User: The target is a bacterial DUF2442 domain-containing protein.

Target sequence: MLQITRVDIVDGQTLDIELSNGHLILFDTRHLPKTNHSYDVLRDLEVLPRPGTDGQNIFWRDGPRIALEEILQWLSIQQ

Starting nanobody: QVQLVESGGGSVQAGGSLRLSCVASGDTFDVYLMGWFRQAPGKEREGVAALISRSGRAYYADSVKGRFTVSLDNAKNTVYLQMNSLKPEDTALYYCAANVAGGAFPLQPEYYDYWGQGTQVTVSA

Folding the sequences together gives this model.
């Protein structure tokens, strides 16, 4: 099963996501949905640069939870 | 639309160096990633190096780490690939590519939207 082993924000905007198979995903956080007030906390410069992960999701304190599968689906649609 | 033109390919002996250039034109403001890829005869196209256009933050394939450096000159809309300590296995057609979608596995060619025509690099023993 593919899992997230590390997640960081780089350049103040991009998720840099390392996976268990050694591959990396770069994902522009401006693609995150705007329809939910939980995303408003990502405007906070103390929140945005500190994402966490449980291996299957990326999350922020008091903010959104984003599944790795959602990011992978987004990438496959862009192909 | 983004147009990409590579240059700088050629023949060198093992241990030598080459510098590839890729000039971007058109809607270059929309470019999120720039990547270098290569394809040897009979092999699949593989990622070599990539960078985030807004910052120049770079990513490399393990096979080229410490030998190749990707860099960006925003004033000229040009990305470079400095290739040092070249080996015969680096022989390939080298392509520049651009991602405008804003997400990718940066070293996988299927995530790049625009491509140059390639420049040949040949490294003799």
């Amino acid at each position: 099963m593919l899992q997230i082993t590390r997640v960081d924000i780089v350049d103040g905007q991009t998720l840099d996501i390392e996976l268990s198979n050694g591959h990396l995903i770069l994902f522009d956080t401006r693609h995150l949905p705007k329809t939910n007030h939980s995303y408003d906390v990502l405007r906070d410069l103390e929140v945005l640069p500190r994402p966490g992960t449980d291996g299957q999701n990326i999350f922020w304190r008091d903010g959104p939870r984003i599944a790795l599968e959602e990011i992978l689906q987004w990438l496959s649609i862009q192909q | 639309q983004v147009q990409l033109v590579e240059s700088g390919g050629g023949s060198v002996q093992a241990g030598g160096s080459l510098r590839l250039s890729c000039v971007a034109s058109g809607d270059t403001f929309d470019v999120y990633l720039m990547g270098w890829f290569r394809q040897a005869p009979g092999k699949e196209r593989e990622g070599v190096a990539a960078l985030i256009s807004r910052s120049g933050r770079a990513y490399y394939a393990d096979s080229v780490k410490g030998r190749f450096t990707v860099s960006l000159d925003n004033a000229k809309n040009t990305v470079y690939l400095q290739m040092n300590s070249l080996k015969p296995e680096d022989t390939a057609l080298y392509y520049c590519a651009a991602n405008v979608a804003g997400g990718a596995f940066p070293l996988q060619p299927e995530y790049y939207d625009y491509w140059g025509q390639g420049t040949q690099v040949t490294v003799s023993a």

Advisor: All structures and binding effects here are computed from modelled interfaces rather than measured.

User: What does F105A do to the nanobody?

Advisor: It is predicted to bind far worse. Phe105, in CDR3, rests against the target's Leu19, His23, Ile25, Leu72 and Leu75. With alanine, no reliable binding pose emerges, probably because a methyl group cannot fill this largely hydrophobic patch.

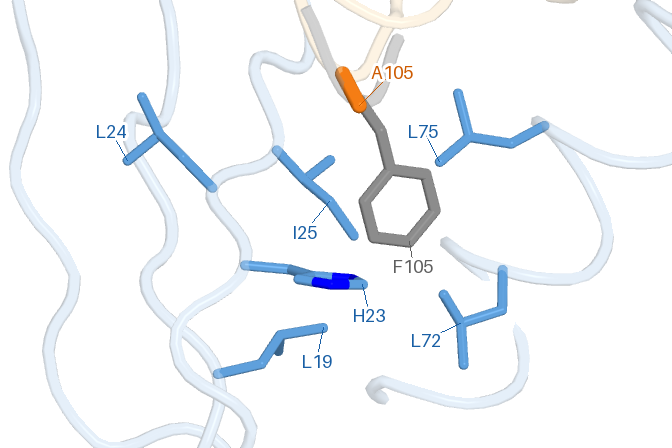
F105A is shown with the old side chain gray, the new one orange and target residues, including His23, Ile25 and Leu72, blue. These views use one predicted model apiece and draw its polar contacts as dashes; the text follows the consensus of the predictions, so the two can differ.

User: What about I52L, in CDR2?

Advisor: This is expected to be a stronger binder. Ile52 touches the target's Leu26, while leucine also reaches Thr14. Its different branching may fit better, although binder Arg54 loses a hydrogen bond to target Gln13. This becomes the parent sequence, the design on which mutations are made.

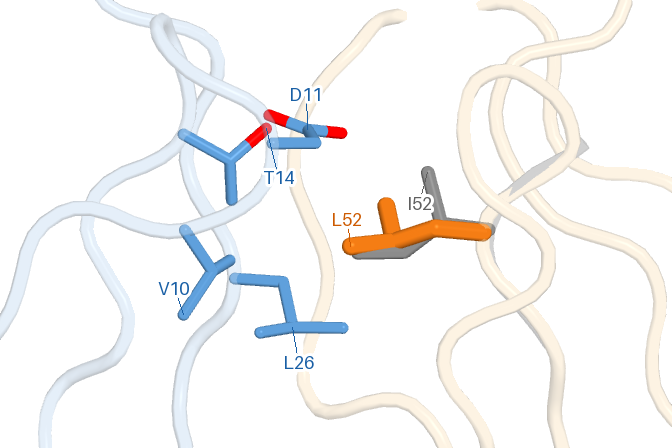
I52L is shown with target Val10, Asp11, Thr14 and Leu26.

User: And Y32R together with L52I?

Advisor: The predicted effect is strongly negative. Tyr32, in CDR1, hydrogen-bonds to target Thr14 and the backbone of Asp28, and Leu52 meets Thr14 and Leu26. The variant cannot be placed with confidence. L52I merely undoes the previous gain, so the size of the drop suggests that arginine also suits position 32 poorly.

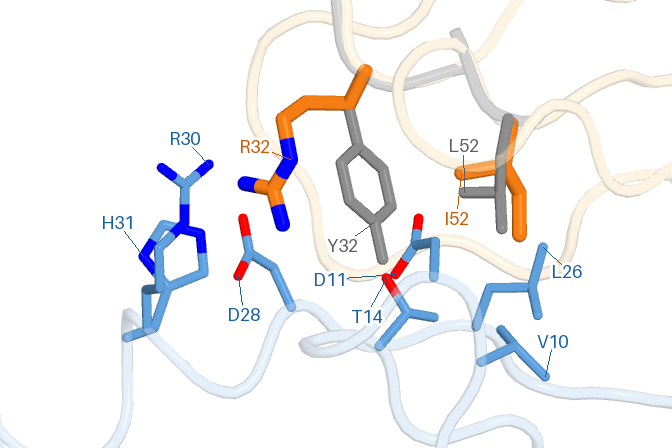
Y32R and L52I are overlaid on the earlier pose, near target Thr14, Leu26 and Asp28.

User: How do L107F and E110Q fare in CDR3?

Advisor: The pair is predicted to bind more tightly. Gln110 settles against target Gln79, which glutamate only grazes, and binder Arg54 regains its bond to target Gln13. Neither residue at 107 makes a lasting target contact. The two mutations' contributions cannot be separated, and both join the parent sequence.

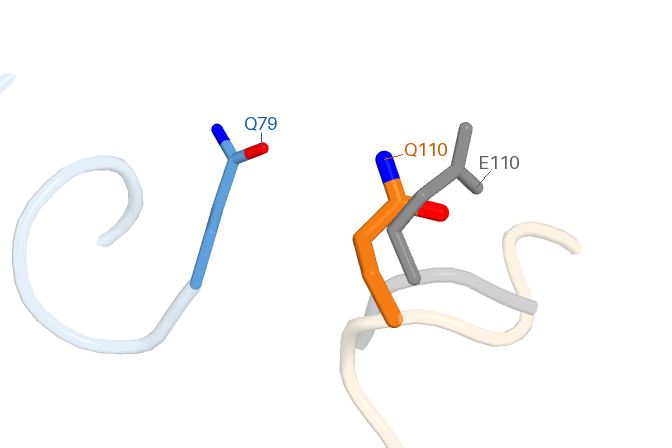
E110Q is shown beside target Gln79.

User: What happens with A101R?

Advisor: Predicted binding is about the same. The backbone at 101 still hydrogen-bonds to target His31, while arginine adds packing against Gln78 and a bond to its backbone. These extra contacts bring no clear benefit, so Ala101 stays.

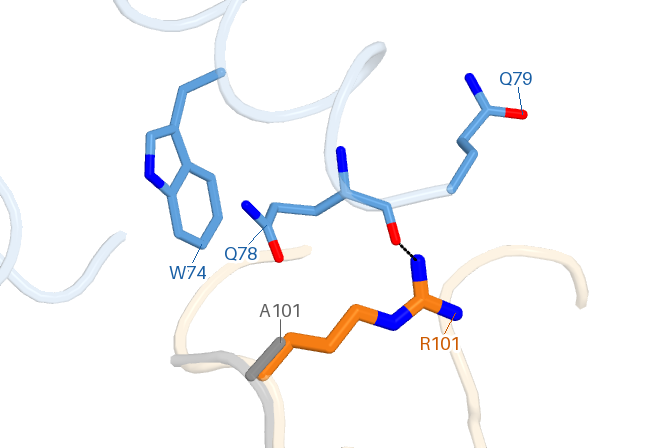
A101R is shown with target Trp74, Gln78 and Gln79.

User: Suppose a step combines G102K and F105I.

Advisor: The result is inferior by the score. Lys102 keeps the backbone hydrogen bond with target Asp28 and adds packing against Asp28 and His31. Ile105, however, retains only His23 from the phenylalanine's patch. Lost hydrophobic contact is a plausible cause, though this step isolates neither mutation.

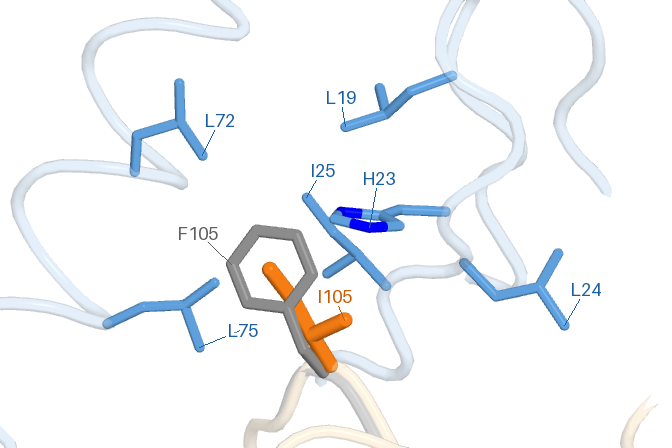
F105I is shown among target Leu19, His23, Ile25, Leu72 and Leu75.

User: What about Q110Y with Y111I?

Advisor: This is expected to be a much weaker binder. Tyr110 still meets target Gln79, but Ile111 gives up tyrosine's packing against Leu75 and Gln79 and its hydrogen bond to Gln79. Binder Gly102 also loses its bond with target Asp28, and Phe105 its contact with Leu19, suggesting that the pair disturbs CDR3 more widely.

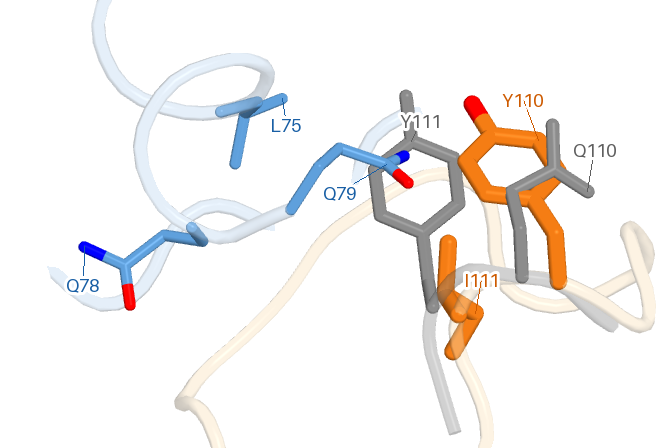
Q110Y and Y111I are shown with target Leu75, Gln78 and Gln79.

User: How does A101N compare?

Advisor: The predicted effect is neutral. Asparagine keeps the backbone bond to target His31, which needs no particular side chain. Binder Arg54 loses its bond to target Gln13 at no evident cost, and the parent sequence stands.

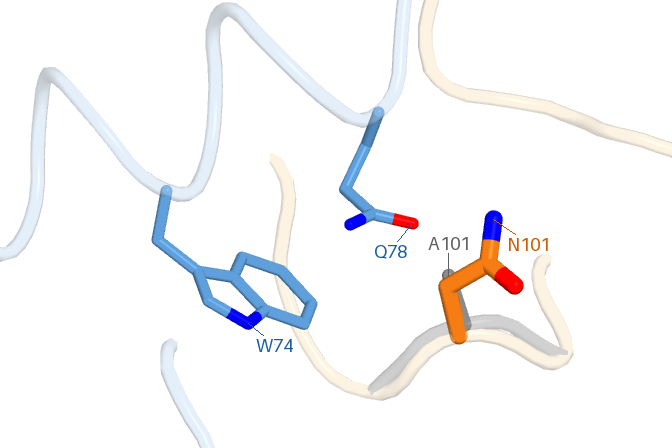
A101N is shown near target Trp74 and Gln78.

User: And Y111H?

Advisor: It is predicted to bind about equally well. Histidine loses tyrosine's contacts with target Gln79 but still lies against Leu75. A ring on that leucine may matter more than the hydrogen bond to Gln79. Tyr111 is retained.

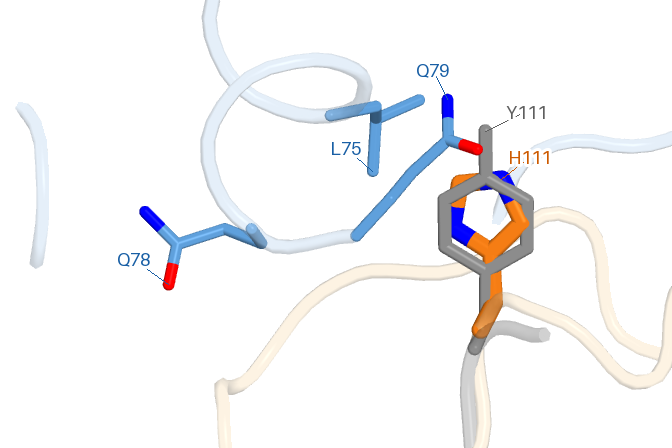
Y111H is shown beside target Leu75, Gln78 and Gln79.

User: What does G103D do?

Advisor: It is predicted to bind far more weakly. Gly103 only brushes target Leu26, Phe27, Trp74 and Leu75. Aspartate presses against Phe27 and Trp74 and hydrogen-bonds to His31, Trp74 and the Asp28 backbone, while binder Phe105 loses target Leu19. Burying a charge in this tight, largely nonpolar space probably costs more than the new bonds repay.

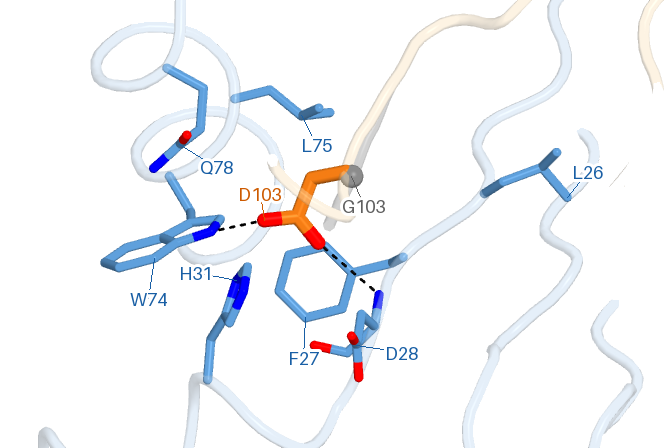
G103D is shown among target Phe27, Asp28, His31 and Trp74.

User: What comes of P106S?

Advisor: It is far inferior by the score. Pro106 lies against target Leu24 and Leu26, and the serine variant has no dependable pose. A small polar side chain likely covers those leucines poorly.

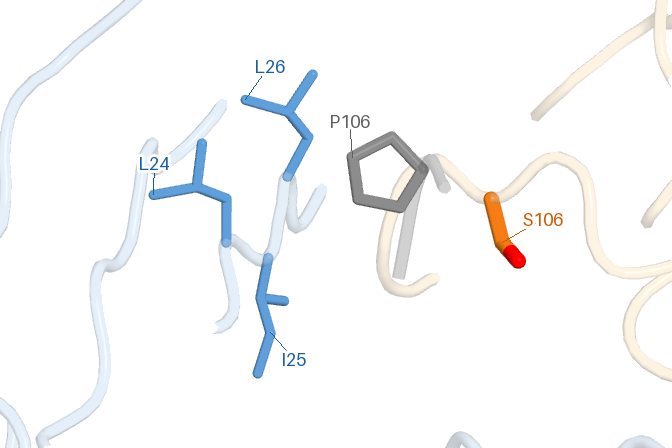
P106S is shown with target Leu24, Ile25 and Leu26.

User: And Q108R?

Advisor: Predicted binding is essentially unchanged. Arginine hydrogen-bonds to target His23, which Gln108 hardly reaches, but competition from water may cancel the gain. The parent sequence keeps glutamine.

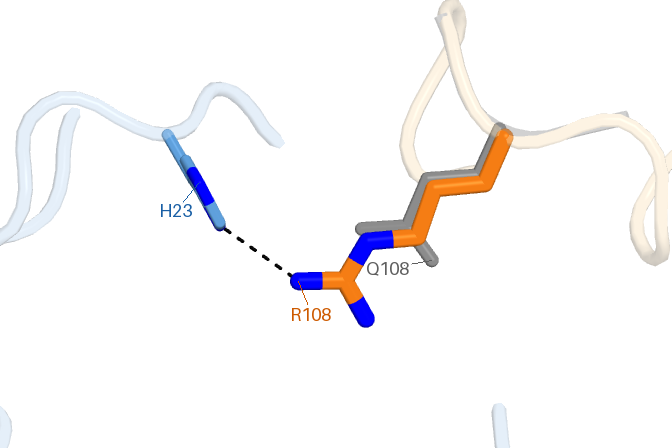
Q108R is shown beside target His23.

User: How about S55Y plus A104N?

Advisor: The pair is predicted to bind much worse. Tyr55 trades serine's hydrogen bond to target Asp11 for packing, while Asn104 keeps the backbone bond with Leu26. Binder Arg54, Phe105 and Gln110 lose contacts with target Gln13, Leu19 and Gln79, respectively. Either larger side chain could be shifting the fit.

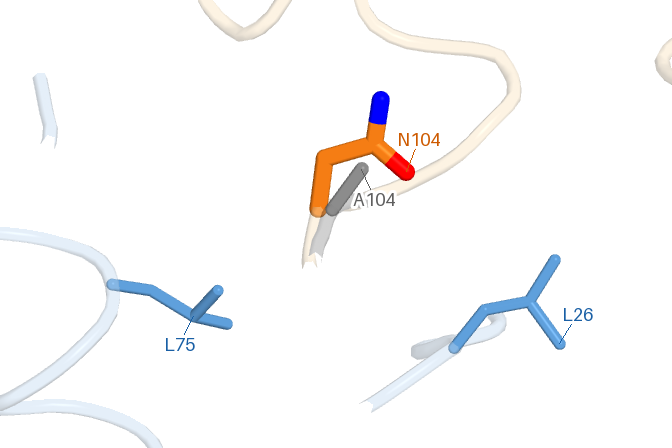
A104N is shown with target Leu26 and Leu75.

User: What is the effect of Y59I, in CDR2?

Advisor: The predicted effect is negative. Tyr59 hydrogen-bonds to target Asp16 and lies across Asp16, Leu24 and Leu26, whereas isoleucine just skims Leu24. A ring tipped with a hydroxyl seems well matched to an acid beside two leucines.

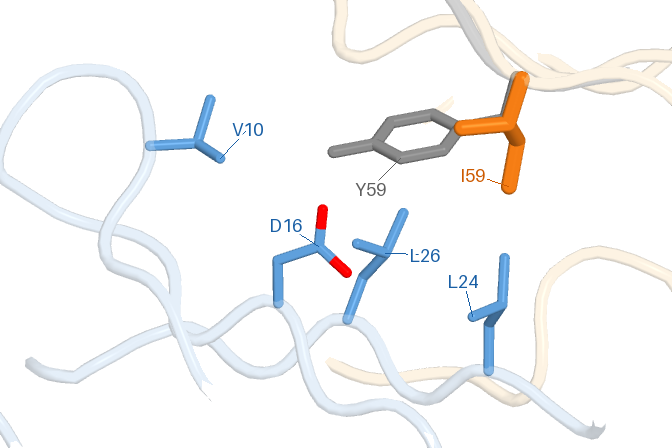
Y59I is shown near target Val10, Asp16, Leu24 and Leu26.

User: And Y32F, in CDR1?

Advisor: It is predicted to bind better. Tyr32 hydrogen-bonds to target Thr14 and touches Asp28. Phenylalanine gives up that bond but nestles against Thr14, Leu26, Phe27 and Asp28, and binder Leu52 gains contact with target Val10. Removing the hydroxyl apparently lets the ring sit more snugly. Y32F enters the parent sequence.

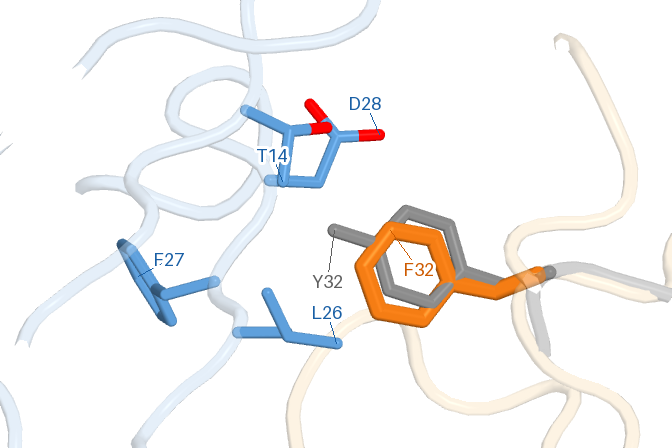
Y32F is shown with target Thr14, Leu26, Phe27 and Asp28.

User: What about a step with S55G and G102Y?

Advisor: This is expected to be a weaker binder. Gly55 loses the hydrogen bond to target Asp11. Tyr102 keeps the backbone bond with Asp28 and leans on His31. Nearby, binder Ala101 loses its backbone bond to target His31, while Gly103 gains one to Gln78. Either mutation could be responsible.

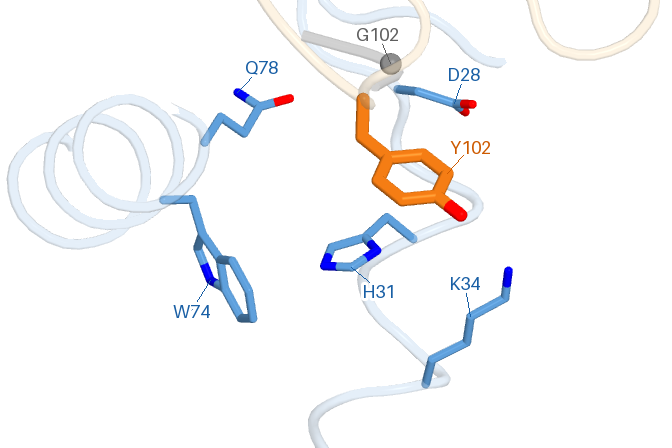
G102Y is shown near target Asp28, His31 and Gln78.

User: What does F105I do alone?

Advisor: It is predicted to bind more weakly. In this parent sequence, Phe105 contacts target His23, Ile25, Leu72 and Leu75, but isoleucine reaches only His23. Together with the larger loss for alanine, this suggests that the patch needs reach as well as hydrophobicity.

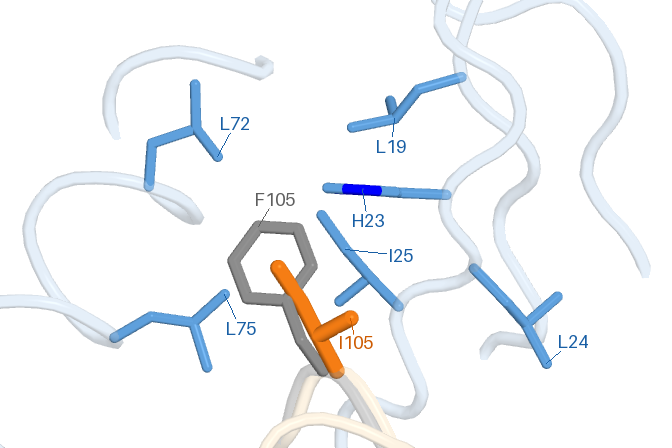
F105I is shown among target His23, Ile25, Leu72 and Leu75.

User: And A104I?

Advisor: It is much inferior by the score. The backbone bond with target Leu26 survives, and binder Leu52 loses contact with target Val10, which hardly explains so large a drop. There may be little room for a bulky side chain here, which would also fit the step containing A104N.

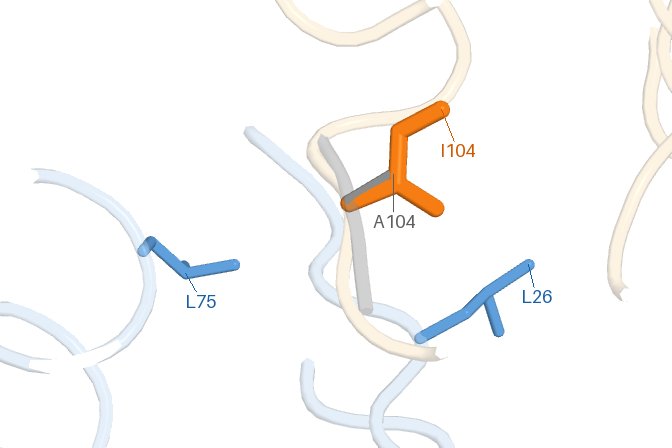
A104I is shown beside target Leu26 and Leu75.

User: How do A101D and P106V fare together?

Advisor: They are about level with the parent sequence by the score. Asp101 keeps alanine's contacts with target His31 and Gln78. Val106 still covers Leu24 and Leu26, and adds a backbone hydrogen bond with Leu24, having the amide hydrogen that proline lacks. Binder Gln108 gains a bond to target His23, but Phe32 loses target Phe27 and Arg57 loses its salt bridge with target Asp16. Gains and losses may cancel, and neither mutation is kept.

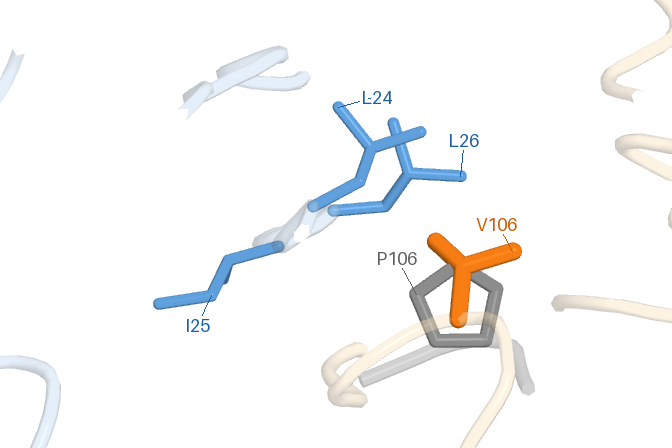
P106V is shown with target Leu24, Ile25 and Leu26.

User: Which design is best overall?

Advisor: The nanobody carrying Y32F, I52L, L107F and E110Q is predicted to bind far better than the starting one, with a confidently modelled interface.

Its sequence is: QVQLVESGGGSVQAGGSLRLSCVASGDTFDVFLMGWFRQAPGKEREGVAALLSRSGRAYYADSVKGRFTVSLDNAKNTVYLQMNSLKPEDTALYYCAANVAGGAFPFQPQYYDYWGQGTQVTVSA

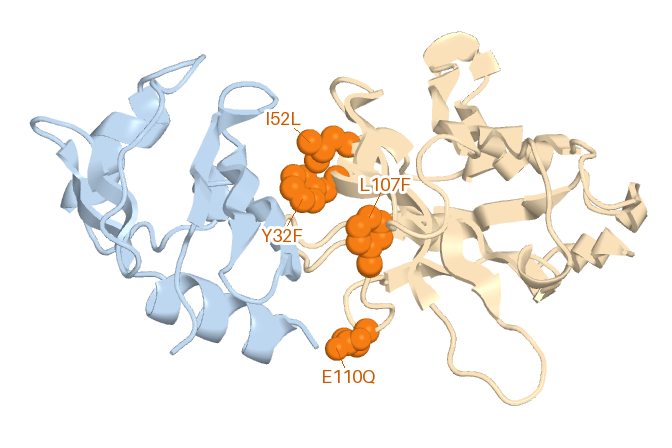
The final complex is shown with the target pale blue, the binder pale orange and the side chains that differ from the start as orange spheres.

User: What does this target want from a binder?

Advisor: The predictions favor nonpolar cover for the target's strand around Leu24 to Phe27 and its helix at Leu72 and Leu75. In the binder, that means a large aromatic at 105, phenylalanine at 32, leucine at 52, proline or perhaps valine at 106, and a ring at 111. Tyrosine at 59 serves both the target's leucines and Asp16, while the best design's Ser55 and Arg57 pair with target Asp11 and Asp16.

They also favor small residues at binder positions 102 to 104, where the CDR3 backbone bonds to target Leu26 and Asp28, with the clearest evidence at 103 and 104. Phe107 and Gln110 are supported only as a pair, and positions 101 and 108 tolerate the changes tried. The predictions argue against shrinking 105 or 59, placing aspartate at 103, adding bulk at 104, and using serine at 106 or, probably, arginine at 32.